The target is the circadian clock oscillator protein KaiA, from Cyanophyceae.

Target sequence: MRTADRQALLQQLKLDYSHILINYFTPDAPSPEKIDKFINALFCANIPVPQIIEMHMELIDEFSVQLKLEGLSDDTLLDYRLTLIDILAHLCELYRRSVPK

Starting minibinder: EPLSALERFKQSSDRLFDDFASFISESSDDDEEDEEELAEEVRGTMKKEDYLISLLVKYVDNREEVSDEEFEELLEGFEELKTSHRRIRRRLS

All structures and binding outcomes here are predictions from a modeled interface, not measurements.

## Candidate 1: Phe78Leu

Phe78Leu, in the binder's third helix, left predicted binding unchanged. The ring had rested against target Ile85, Ala89 and Cys92, whereas leucine kept Ile85 and reached Asp86. A smaller hydrophobic side chain apparently sufficed, but it offered no gain, so the starting design remained the parent.

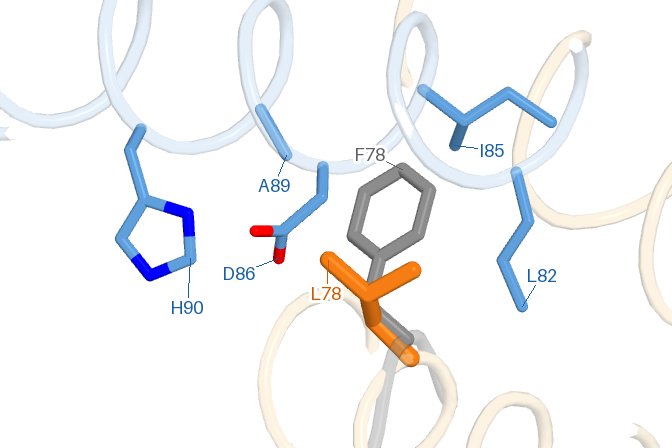
Phe78Leu near target Ile85, Asp86 and Ala89, with the old binder laid onto the new pose, the old side chain gray, the new one orange and target residues blue. Here and below, any dashes link polar atoms that lie close in one sampled model; the discussion ignores those that don't recur across predictions.

## Candidate 2: Arg89Lys

Arg89Lys, near the end of helix 3, was predicted to be tolerated. Arginine had lain against target Asp75 and Asp79, forming a salt bridge with the latter, and lysine bridged to both. Either cation seemed to suit this acidic patch, and the parent was kept.

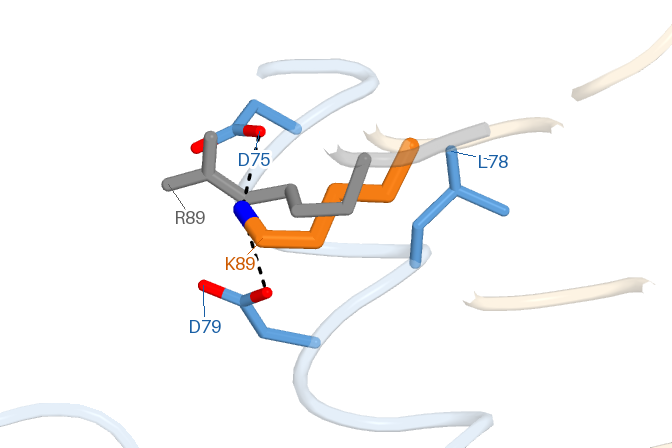
Arg89Lys beside target Asp75, Leu78 and Asp79.

## Candidate 3: Leu56Tyr

Computed binding went down with Leu56Tyr in helix 2. Tyrosine retained leucine's contacts with target Val49, Leu88 and Cys92 and added hydrogen bonds to the backbone of the last two, while binder Phe78 lost target Cys92. The larger, more polar ring may have fitted this hydrophobic patch poorly despite those bonds. Leucine stayed.

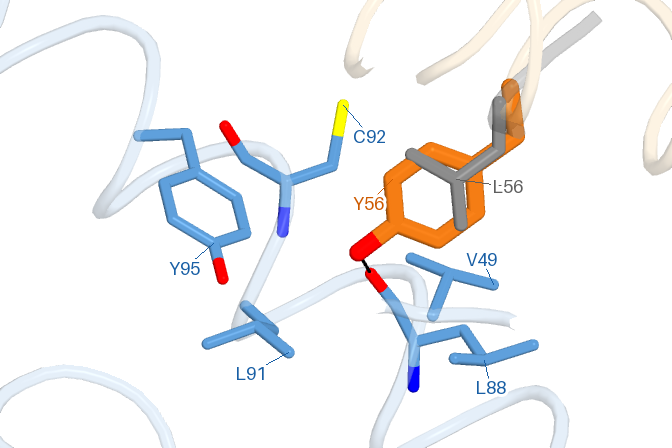
Leu56Tyr among target Val49, Leu88 and Cys92.

## Candidate 4: Val57Arg

Val57Arg made no real difference to predicted binding and was set aside. Valine, on helix 2, had sat against target Val49 and Pro50, which arginine only grazed. Binder Leu6 picked up target Pro50, so the lost packing may have been either minor or compensated.

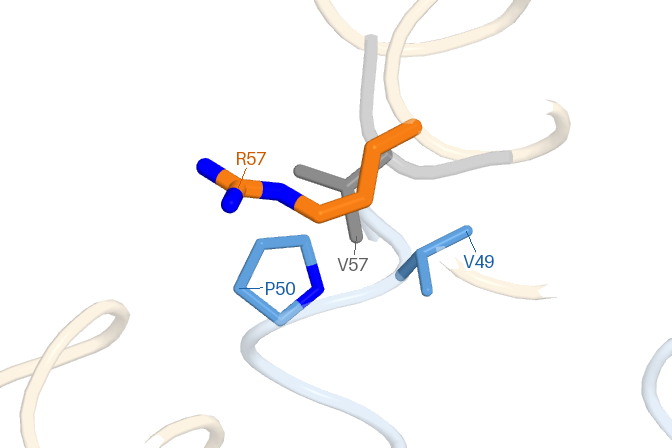
Val57Arg next to target Val49 and Pro50.

## Candidate 5: Ala5Leu and Ile53Ser

Together, Ala5Leu and Ile53Ser reduced predicted binding. In the parent, Ala5 on helix 1 met target Ile53 and Glu54, while the binder's own Ile53, on helix 2, lightly brushed target Ile53, Ile85 and Leu88. The candidate could not be placed reliably and was dropped. Crowding at one site and lost hydrophobic surface at the other were both plausible causes.

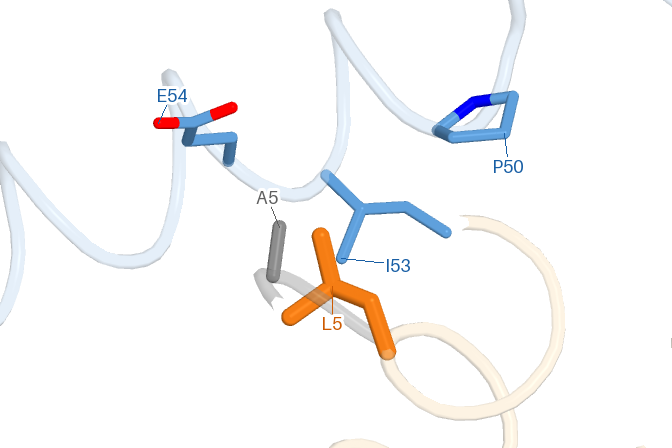
Ala5Leu with target Pro50, Ile53 and Glu54.

## Candidate 6: Ser13Gln and Ile53Gln

With Ser13Gln and Ile53Gln, the design was far less likely to bind, by the model. Ser13 on helix 1 had hydrogen-bonded to target Arg81, and binder Ile53 had skimmed hydrophobic target side chains. Glutamine may have been too long for the first site or too polar for the second, but no dependable pose emerged. Neither substitution was kept.

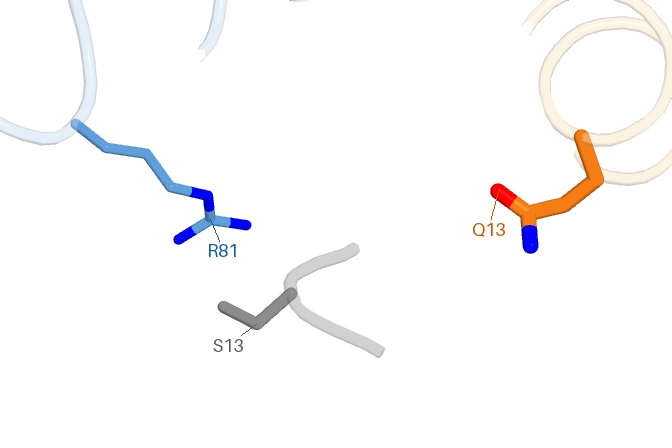
Ser13Gln near target Arg81, with the candidate laid onto the parent's pose.

## Candidate 7: Leu75Met and Arg86Glu

The helix 3 pair Leu75Met and Arg86Glu left computed binding level. Methionine held leucine's contacts with target Cys92 and Glu93 but gave up Arg96. Binder position 86 hardly reached target Leu82 with either charge, which probably explained why the reversal was tolerated. The starting design was still the parent.

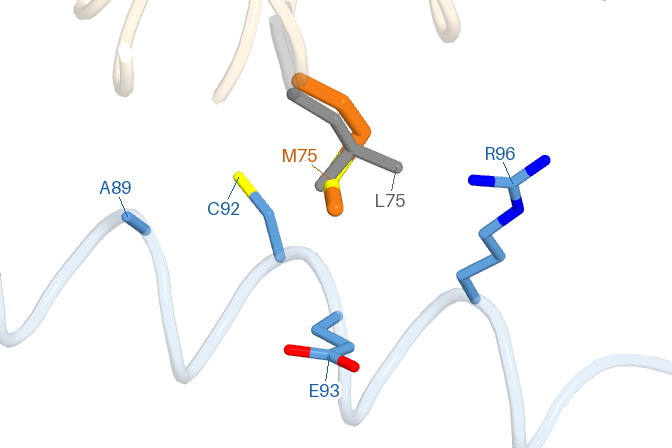
Leu75Met against target Cys92, Glu93 and Arg96.

## Candidate 8: Leu16Glu and Phe23Trp

Leu16Glu and Phe23Trp, both in helix 1, improved predicted binding. Leucine had contacted target Asp74, Leu77 and Leu78; glutamate instead formed a salt bridge with target Arg81, as binder Asp50 now did too. Phe23 had lacked a steady partner, whereas tryptophan reached target Ser73. Added negative charge around the arginine and a larger aromatic surface could each have helped, so the credit could not be divided. This candidate became the parent.

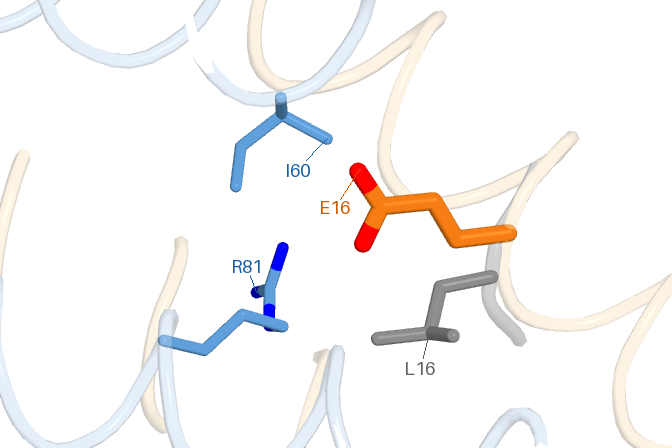
Leu16Glu with target Ile60 and Arg81, the old binder laid onto the new pose.

## Candidate 9: His85Arg

His85Arg in helix 3 was predicted to be damaging. Histidine had nestled against target Leu78, Asp79 and Leu82, with a hydrogen bond to Asp79. Arginine made salt bridges to target Asp75 and Asp79 and touched Phe25 and Leu82, but the pose shifted, and binder Arg8 lost target Glu54 and Met57. The local gains seemed to come at the expense of helix 1, and histidine was retained.

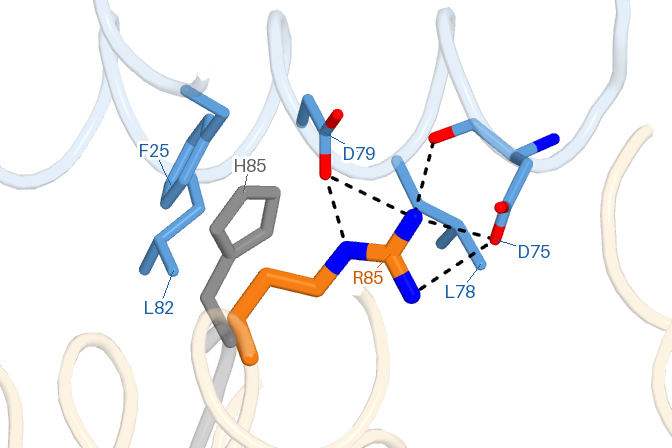
His85Arg among target Phe25, Asp75, Asp79 and Leu82, the old binder laid onto the new pose.

## Candidate 10: Lys82Phe

Predicted binding held steady with Lys82Phe. This helix 3 position exchanged a salt bridge to target Asp86 for ring contacts with target Leu82, Ile85 and Asp86. Either the packing offset the lost charge pair or that pair had mattered little. The parent was unchanged.

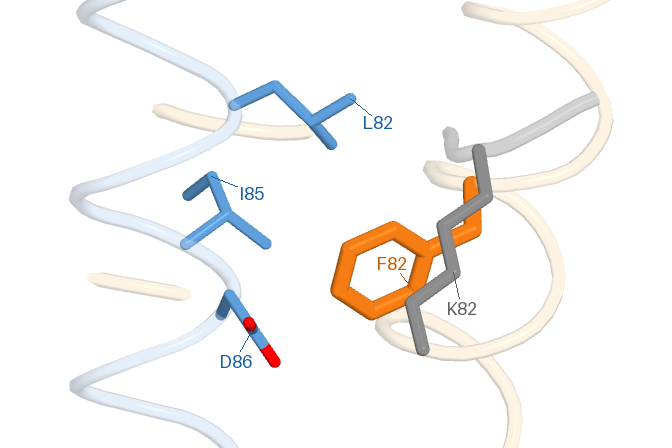
Lys82Phe beside target Leu82, Ile85 and Asp86.

## Candidate 11: Glu49Tyr

Glu49Tyr sent computed binding sharply down. From helix 2, glutamate had formed a salt bridge with target Arg81 and leaned on target Ile85. Tyrosine removed the charge and added bulk at the center of the interface, a likely source of trouble, although the complex was too uncertain to confirm this. The substitution was discarded.

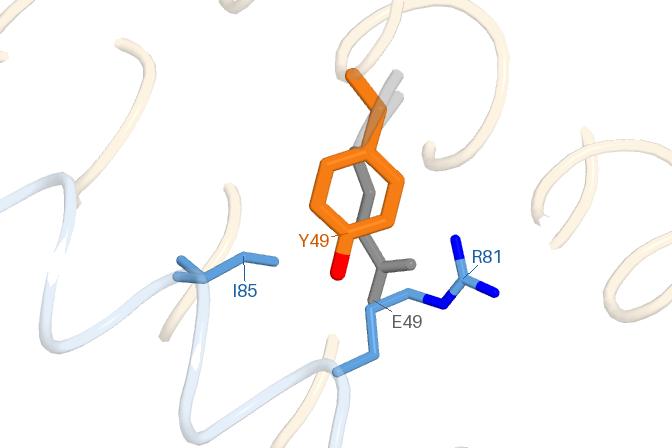
Glu49Tyr near target Arg81 and Ile85.

## Candidate 12: Lys82Ser

By the model, Lys82Ser was about as likely to bind as the parent, which stayed in place. Serine lost the salt bridge to target Asp86 and made only glancing contact with it and target Leu82. Since a small polar residue did as well as lysine or phenylalanine, this position probably contributed little.

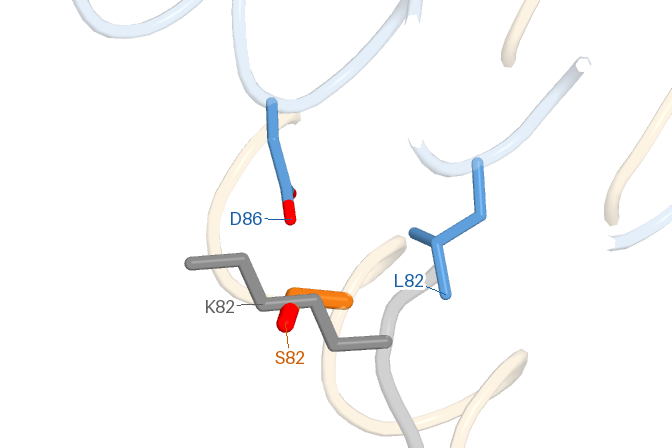
Lys82Ser with target Leu82 and Asp86.

## Candidate 13: Ser13Asp and Ile88Tyr

Combining Ser13Asp with Ile88Tyr greatly reduced predicted binding, and neither was carried forward. Ser13 had supplied a hydrogen bond to target Arg81, while Ile88 on helix 3 had only just reached target Leu78. Aspartate may have been one acid too many alongside binder Glu16, Glu49 and Asp50, or tyrosine may have been too bulky. Without a trustworthy pose, both remained guesses.

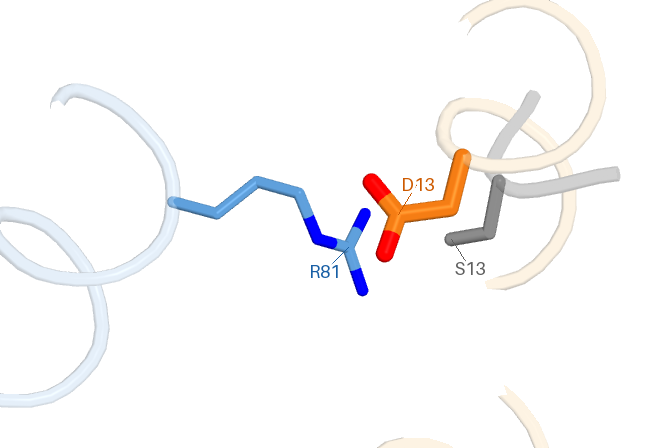
Ser13Asp near target Arg81, with the candidate laid onto the parent's pose.

## Candidate 14: Arg8Glu

The charge reversal Arg8Glu in helix 1 lowered computed binding. Arginine had paired with target Glu54 and lain along target Met57, whereas glutamate found no stable contact. Binder Asp50 also lost its bridge to target Arg81. An acid was presumably repelled where a cation had been attracted, and arginine stayed.

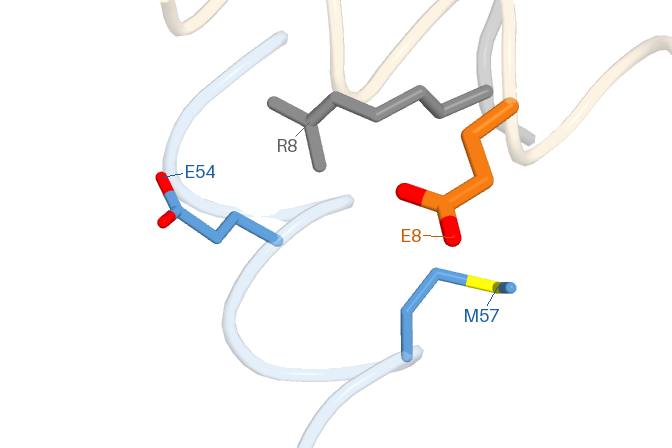
Arg8Glu opposite target Glu54 and Met57.

## Candidate 15: Arg89Lys

Arg89Lys, now on the parent carrying Glu16 and Trp23, greatly improved predicted binding. Arginine had bridged target Asp75 and Asp79, and lysine kept only Asp79, so the local contacts did not explain the gain. Elsewhere, binder Asp68, Phe71 and Leu74 gained contacts with target Arg96, Tyr95 and Cys92, respectively, suggesting that the other end of helix 3 sat better. The same substitution had been neutral in candidate 2, so its effect appeared to depend on the background. This became the new parent.

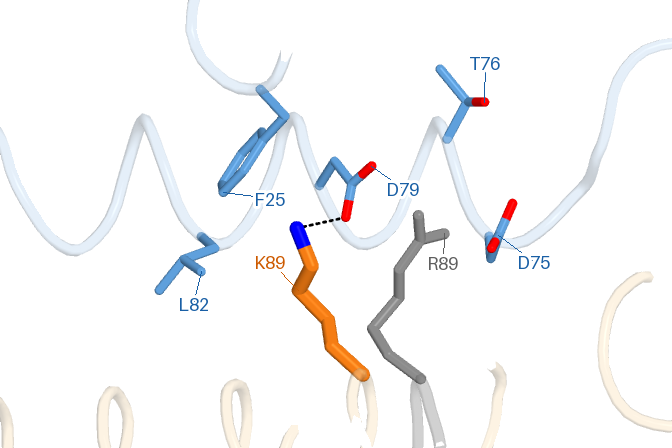
Arg89Lys near target Asp75, Thr76, Asp79 and Leu82.

## Candidate 16: Val57Ala

Val57Ala was predicted to be tolerated but was not adopted. Alanine kept target Val49 and released Pro50, while binder Leu6 gained contact with target Pro50 and Ile53. As with arginine earlier, the interface seemed able to do without valine's full packing.

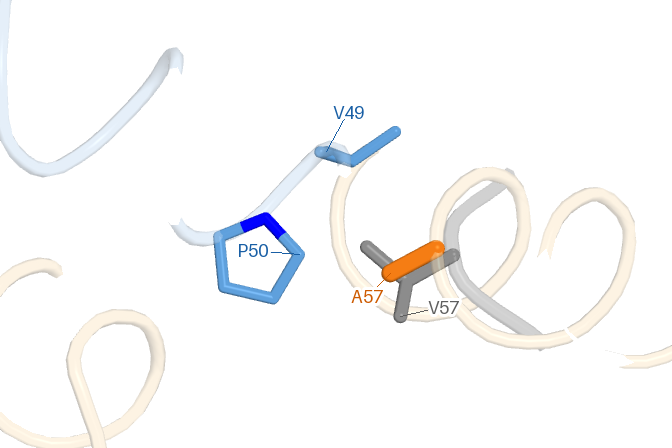
Val57Ala beside target Val49 and Pro50.

## Candidate 17: Val42Ala

Val42Ala in helix 2 made the design much less likely to bind, by the model. Valine had touched target Leu78, but alanine made no lasting contact, and binder Ile53 lost its hold on target Ile53 and Ile85. Removing just two methyl groups may have loosened the hydrophobic packing along this helix. The parent kept its valine.

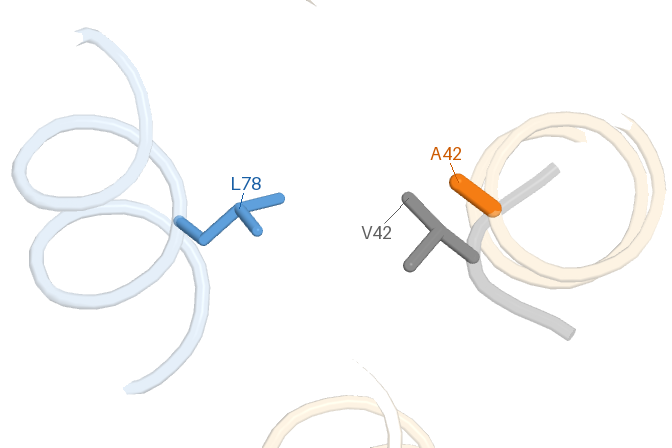
Val42Ala next to target Leu78.

## Candidate 18: Phe20Gly and Glu72Leu

Phe20Gly with Glu72Leu was predicted to be severely damaging. Phe20 on helix 1 had covered target Leu78, and Glu72 on helix 3 had formed a salt bridge with target Arg96. Glycine removed the ring and could have weakened the helix, while leucine removed the charge. With no reliable complex, these effects could not be separated, and the pair was dropped.

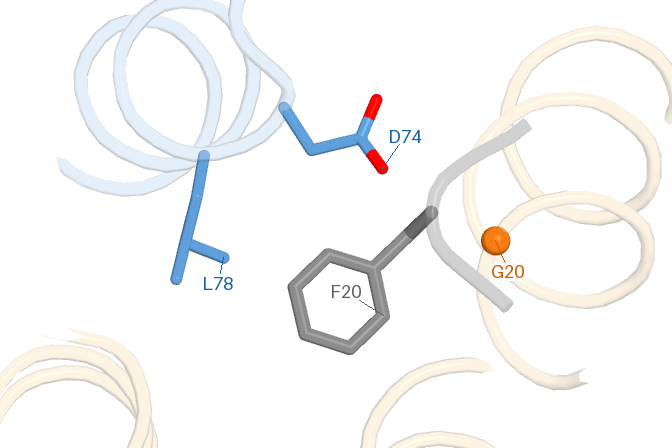
Phe20Gly with target Asp74 and Leu78.

## What the predictions favor

The best design was candidate 15, which carried Leu16Glu, Phe23Trp and Arg89Lys. Its predicted binding was far better than that of the starting design, and its interface was confidently modeled.

Final sequence: EPLSALERFKQSSDREFDDFASWISESSDDDEEDEEELAEEVRGTMKKEDYLISLLVKYVDNREEVSDEEFEELLEGFEELKTSHRRIKRRLS

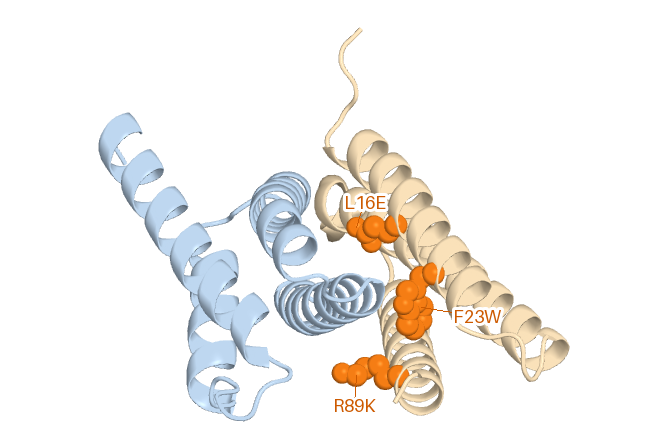
The final complex, with the target pale blue, the binder pale orange and side chains that differ from the start as orange spheres.

The predictions favored surrounding target Arg81 with acidic and small polar side chains: binder Glu16, Glu49 and Asp50 made salt bridges, and Ser13 a hydrogen bond. Glu16 was only assessed together with Trp23, which ended up against target Asp74. Complementary charges flanked this center, with binder Arg8 at target Glu54, binder Lys89 at target Asp79, and binder Asp68 and Glu72 at target Arg96.

Hydrophobic side chains carried much of the rest. Binder Val42 and Phe20 covered target Leu78, and binder Leu56 met target Val49, Leu88 and Cys92. Binder Ile53 and Phe78 shared target Ile85 and Leu88, while binder Phe9, never varied, lay against target Ile53, Met57, Arg81 and Leu84. Binder positions 57 and 82 accepted quite different residues.

The model disfavored tyrosine at binder positions 49 and 56, an acid at 8, alanine at 42 and arginine at 85. Changes to binder Ser13, Phe20 and Ile53 also fared badly, though only in pairs. New hydrogen bonds or salt bridges did not by themselves improve predicted binding, so each substitution was best judged across the whole interface and on its own parent.